Mutations in a nanobody against a biotin attachment protein

Target, a biotin attachment protein from Pseudomonadota (possibly one domain of it): MTDVKIADDLWDDDRQAVITSWSYDDGTLVRKGDAIAEIMVEKAQLEIVAPASGILRIREHEDAVVSRGAVIATIE

Starting binder, a nanobody (VHH): DVQLVESGGGLVQPGGSLRLSCAASGFTFSSYVMGWFRQAPGKEREFIGAISGDGLFIYYAISERGRFTISRDNSKNTLYLQMNSLRPEDTAVYYCAAPYSSGKLEIREEDVDYWGQGTLVTVSS

The site spans the target's strand from A44 to V49, the nearby P51, and a stretch from K5 to R15 that is mostly loop. In the starting design, the binder's CDR2 and the adjoining framework residue Y60 run along the strand, forming backbone hydrogen bonds, while CDR3 meets the loop. Numbering is sequential along each chain and follows no antibody scheme. All structures and binding effects here are computed predictions, not experimental findings.

1. Y100R replaces a CDR3 tyrosine that has no steady contact with the target. With this mutant, binding is expected to increase relative to the starting design. R100 has no steady contact either, so the contacts do not explain the gain. A positive charge may suit a target that is acidic overall. Y100R is carried forward.

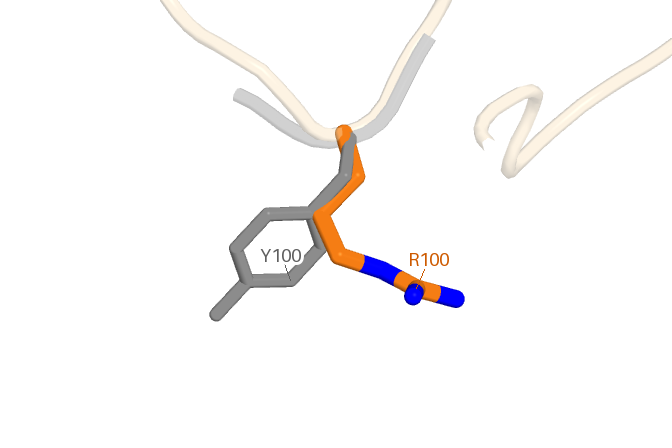
Y100R, with the old side chain in gray and the new one in orange; target residues are blue in close-ups, but none is near enough to be drawn here. Here and below, any dashes link polar atoms that lie close in one sampled model; the text follows the consensus of the predictions, so the two can differ.

2. L56F changes a CDR2 leucine that rests against the target's V49 and P51 and shares a backbone hydrogen bond with V49. The predicted outcome for engagement of the target is a loss against the best design so far. F56 keeps those contacts and reaches the target's K32. Elsewhere, the binder's L105 gains a backbone hydrogen bond with L10, and its E106 a salt bridge with R15. These added contacts leave the loss unexplained, and L56 stays.

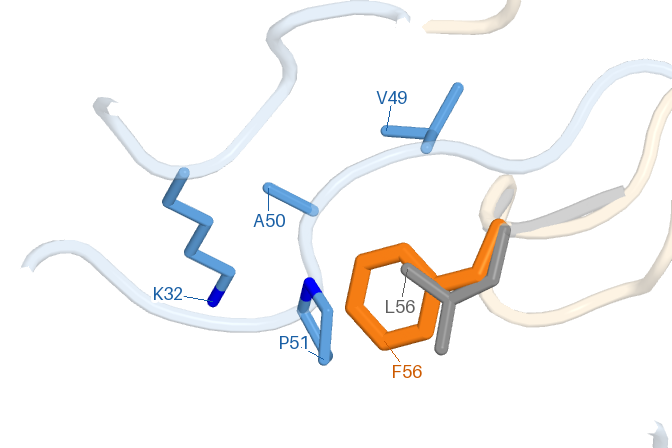
L56F beside target residues K32, V49, A50 and P51.

3. F57Y adds a hydroxyl to the CDR2 ring that lies against the target's I6, A7, L10 and I48. Modelled binding is better than that of the best design so far. Y57 still covers A7, L10 and I48, touches K5 in place of I6, and hydrogen bonds to the K5 backbone. The binder's L105 gains a backbone bond with L10, while its Y59 loses touch with L46. The hydroxyl probably anchors the ring at the polar rim of a hydrophobic patch. F57Y is kept, giving Y100R+F57Y.

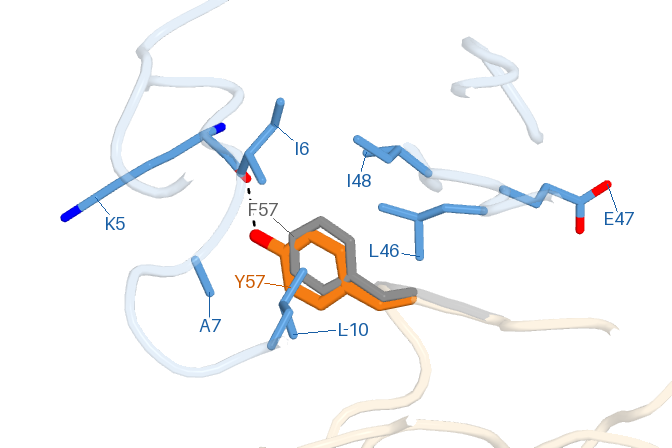
F57Y among target residues including K5, A7, L10 and I48.

4. L56F is tried again, now beside Y57, with the leucine still touching the target's V49 and P51. In the predictions, the change seems to do little either way. F56 again adds K32 to its contacts, and the binder's R65 gains a hydrogen bond to the target's Q45. The larger ring offers no advantage in either background, which suggests that leucine covers this surface well enough. L56 stays.

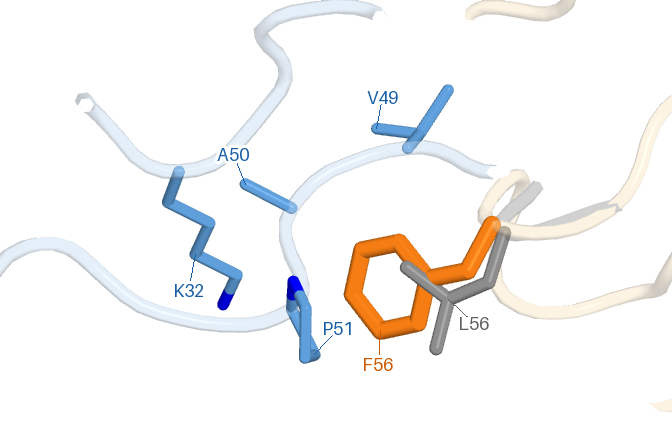
L56F with target residues K32, V49, A50 and P51.

5. Y57A removes the ring that touches the target's K5, A7, L10 and I48, along with its hydrogen bond to the K5 backbone. Binding of this mutant is expected to fall sharply relative to the best design so far. A57 reaches only L10, and the binder's L105 loses its backbone bond with that residue. A new salt bridge between the binder's R65 and the target's E38 does not compensate. A methyl group likely leaves most of the hydrophobic patch uncovered, and Y57 is retained.

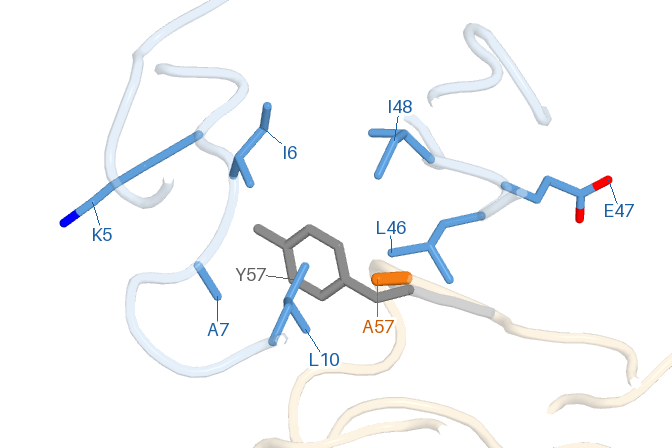
Y57A facing target residues including K5, A7, L10 and I48.

6. K104V replaces a CDR3 lysine that lies against the target's D12, forms a salt bridge with it, and shares a backbone hydrogen bond with D9. The computed outcome for target engagement is essentially no change. V104 keeps the backbone bond but gives up all contact with D12. That salt bridge therefore seems to contribute little, as is common for charge pairs open to water. The best design so far keeps K104.

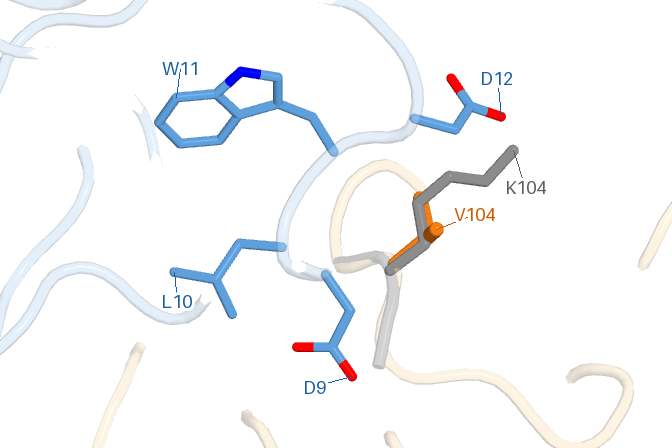
K104V next to target residues D9, L10, W11 and D12.

7. L105F enlarges a CDR3 leucine that meets the target's L10 through both packing and a backbone hydrogen bond. Predicted binding is far worse than that of the best design so far. F105 touches L10, W11 and A44, but its backbone bond is gone. So is the one from the binder's K104 to D9, and Y57 no longer rests on K5. The bulky ring may push CDR3 out of alignment with the target's loop. L105 stays.

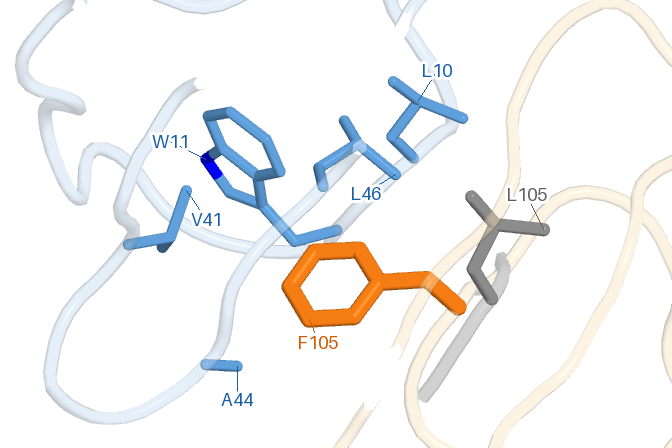
L105F with target residues L10, W11, V41, A44 and L46.

8. I58W changes a CDR2 isoleucine that lies against the target's E47 and pairs with its backbone. The change seems to hurt predicted binding badly. The mutant cannot be placed on the target with confidence, so its contacts are unknown. One possibility is that a compact, β-branched residue supports the strand pairing and a large indole disrupts it. I58 is retained.

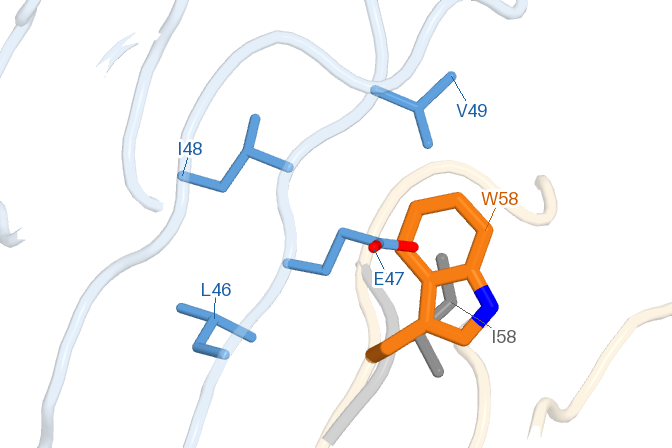
I58W laid onto the earlier design's pose, with target residues L46, E47, I48 and V49.

9. Y57V puts a small branched side chain in place of the tyrosine that covers the target's K5, A7, L10 and I48 and bonds to the K5 backbone. With this mutant, binding is expected to drop far below that of the best design so far. V57 touches L10, L46 and I48 but misses K5 and A7. The binder's Y59 and L105 also pick up L46, yet its Y60, K104 and L105 lose their backbone bonds to the target. Taken with Y57A, this suggests that the position needs the reach of a ring as well as hydrophobicity. Y57 stays.

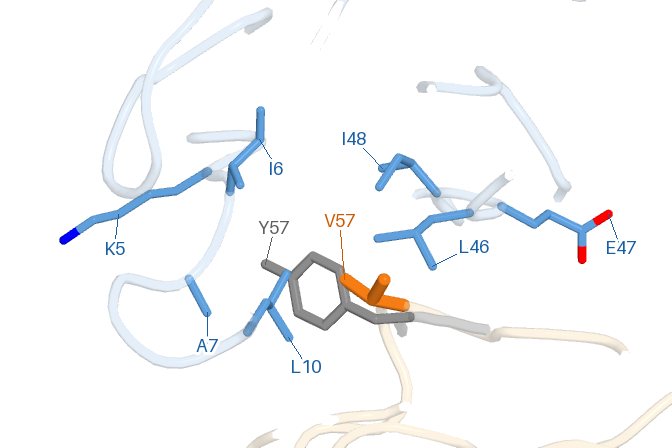
Y57V among target residues including K5, A7, L10, L46 and I48.

10. E106A removes the CDR3 carboxylate that forms a salt bridge with the target's R15. The predicted outcome for engagement is a large loss. A106 has no lasting contact with the target, and the neighbouring L105 loses its backbone bond with L10, although the binder's Y59 gains contact with L46. The charge pair probably helps hold CDR3 against the target. The mutation is dropped.

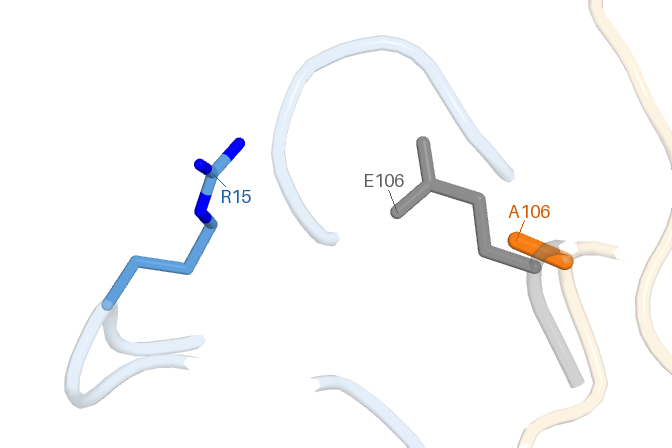
E106A opposite target residue R15.

11. Y59V shortens a CDR2 residue that rests against the target's A44. Computed binding is worse than that of the best design so far. V59 only grazes A44, Q45 and L46. Valine seems a poor substitute for the broad ring that tyrosine can lay along the strand, and Y59 stays.

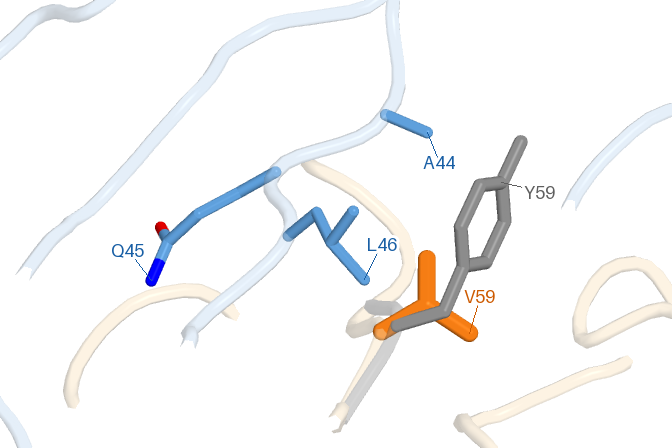
Y59V alongside target residues A44, Q45 and L46.

12. E106M swaps the glutamate paired with the target's R15 for a neutral side chain of similar length. The change seems to hurt modelled binding severely. M106 forms no salt bridge and merely brushes A44, while the binder's K104 and L105 lose their backbone bonds with D9 and L10. Length and flexibility apparently cannot stand in for the charge. The mutation is not kept.

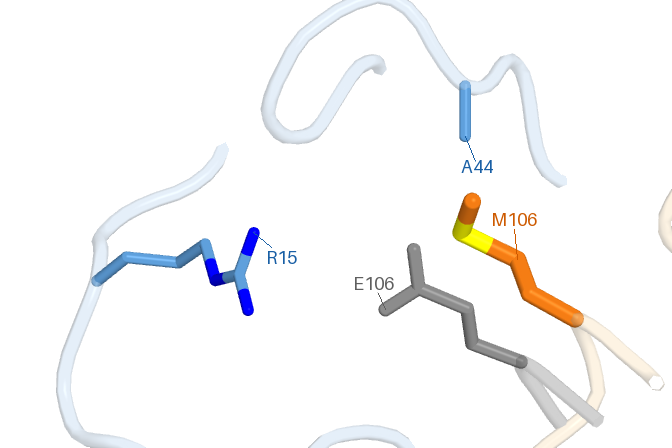
E106M with target residues R15 and A44.

13. E106L places a branched hydrophobic residue where glutamate bridges to the target's R15. Binding of this mutant is expected to decrease greatly relative to the best design so far. L106 finds no steady partner, and the other contacts are unchanged. Because only the salt bridge disappears, this mutant points more directly to the charge pair as the cause. It is set aside.

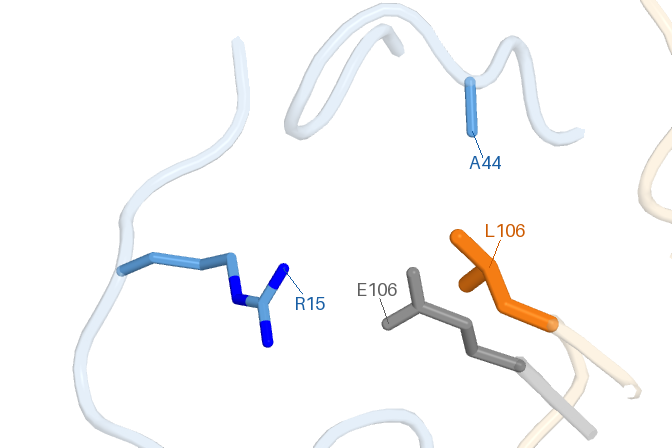
E106L near target residues R15 and A44.

14. E106D shortens the acidic side chain that pairs with the target's R15 by one methylene group. The predicted outcome for engagement is an improvement. D106 keeps the salt bridge, so the contacts alone do not account for the gain. A shorter, less flexible side chain may hold the carboxylate in place at a lower cost in motion. E106D is carried forward, giving Y100R+F57Y+E106D.

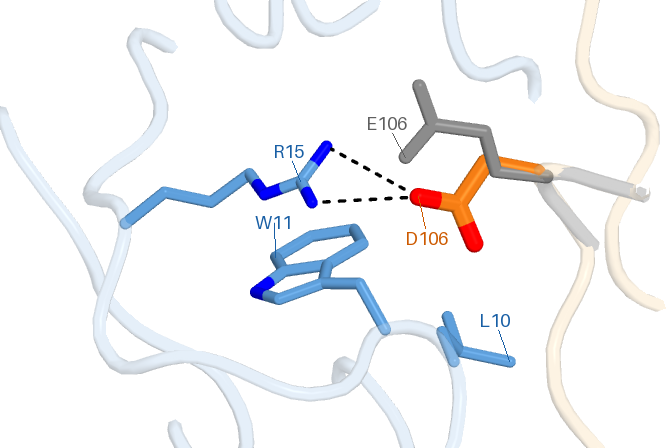
E106D with target residues L10, W11 and R15.

15. E109D shortens another CDR3 glutamate, one with no steady target contact. Modelled binding is on par with that of the best design so far. D109 also lacks a steady partner. Elsewhere, the binder's I62 gains contact with the target's M40 and a backbone bond with K43, without evident benefit. A conservative change outside the contact surface plausibly matters little, and E109 stays.

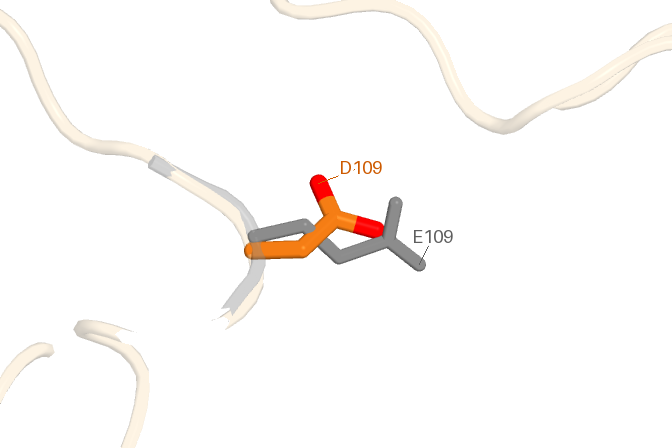
E109D, with no target residue near enough to be drawn.

16. D106Y replaces the aspartate paired with the target's R15 by a neutral aromatic residue. In the predictions, the change seems to hurt a great deal. Y106 makes no stable contact, and the backbone bonds from the binder's K104 and L105 to D9 and L10 disappear. K104 settles against D12, while Y57 loses the contact with L46 that it has in the best design so far. Aromatic rings can stack on arginine, but this one apparently cannot replace the charge pair. D106 is retained.

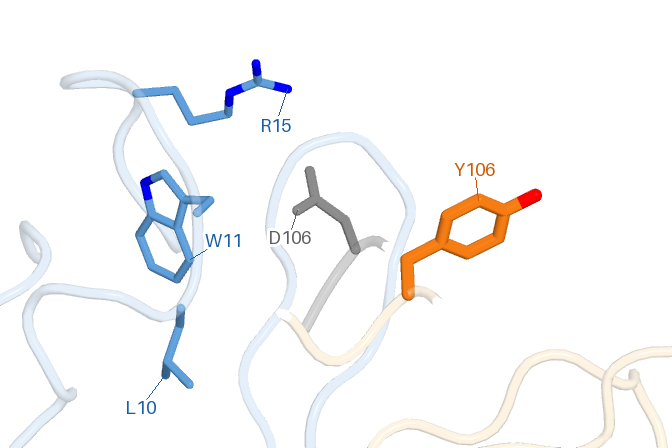
D106Y beside target residues L10, W11 and R15.

17. Y59R exchanges the ring lying on the target's A44 for a long, positively charged side chain. With this mutant, binding is expected to decrease relative to the best design so far. R59 touches both A44 and L46, and the binder's K104 gains packing against D12. However, Y60 and K104 lose their backbone bonds with the target's Q45 and D9, and Y57 parts from L46. With Y59V, this suggests that the shape of the ring matters more than reach alone; the target's nearby R15 may also disfavor another positive charge. Y59 stays.

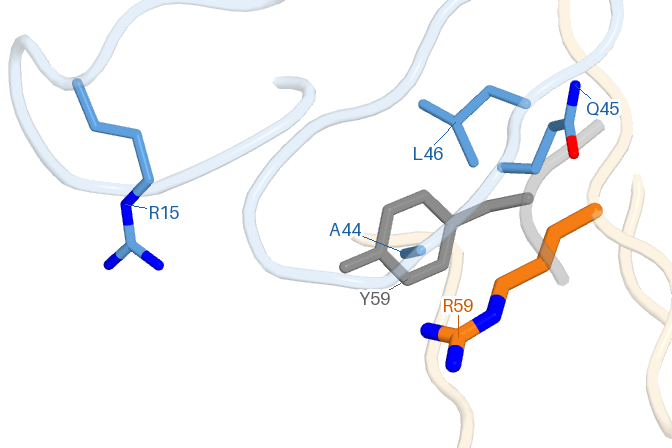
Y59R with target residues R15, A44, Q45 and L46.

18. D106W puts an indole in place of the carboxylate that bridges to the target's R15. The computed outcome for engagement is a large loss. W106 lies against W11, V41 and A44, and the binder's L105 reaches L46, but the salt bridge is gone. Along the target's strand, the binder's Y57 and I58 lose their packing on L46 and E47, and Y60 loses its backbone bond with Q45. The new hydrophobic contacts seem unable to repay the lost charge pair and the disturbed strand pairing. D106 stays.

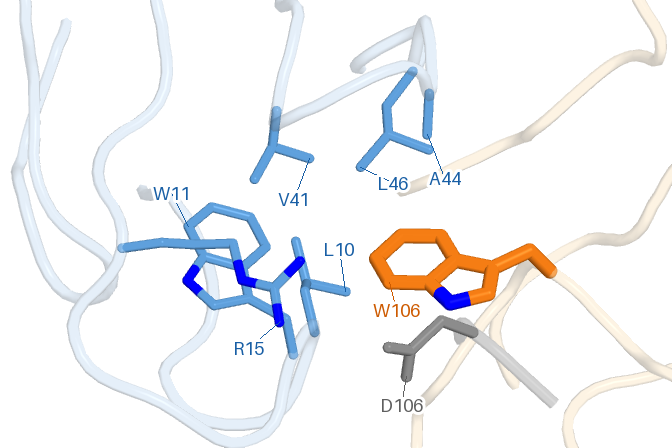
D106W among target residues including W11, R15, V41 and A44.

The best design overall is Y100R+F57Y+E106D, which is predicted to bind far better than the starting nanobody and has a confidently modelled interface.

Final sequence: DVQLVESGGGLVQPGGSLRLSCAASGFTFSSYVMGWFRQAPGKEREFIGAISGDGLYIYYAISERGRFTISRDNSKNTLYLQMNSLRPEDTAVYYCAAPRSSGKLDIREEDVDYWGQGTLVTVSS

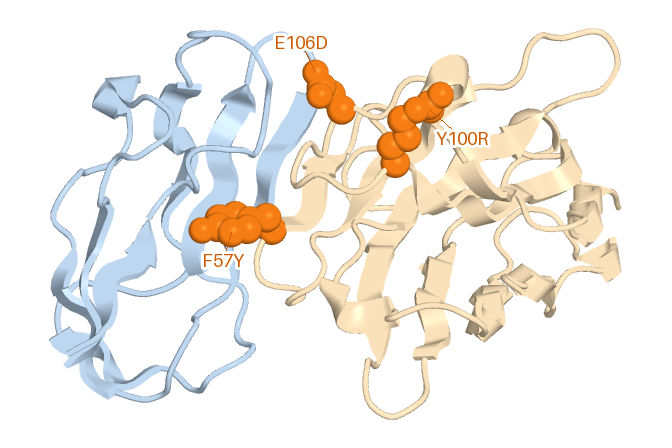
The whole final complex, with the target in pale blue, the binder in pale orange and the side chains that differ from the start (R100, Y57 and D106) as orange spheres.

Against this target, the predictions favor a binder that pairs backbone to backbone in two places. Binder residues 56, 58 and 60 meet the target's V49, E47 and Q45, and binder residues 104 and 105 meet D9 and L10. Two side chains stand out. Position 57 does best with tyrosine, whose ring covers the hydrophobic patch of A7, L10, L46 and I48 and which hydrogen bonds to the backbone of K5 and A7 in the final design. Position 106 needs an acid opposite R15, with aspartate preferred to glutamate.

Around these, the predictions favor moderately sized aliphatic residues at the binder's 56, 58 and 105, and tyrosine at 59. Arginine is preferred to tyrosine at 100 without any steady contact, while the salt bridge from position 104 to the target's D12 appears dispensable. They disfavor small residues at 57, neutral residues at 106, valine or arginine at 59, and bulky aromatics at 58 or 105. Added contacts alone are a poor guide, especially when they come at the cost of backbone hydrogen bonds or the charge pair with R15.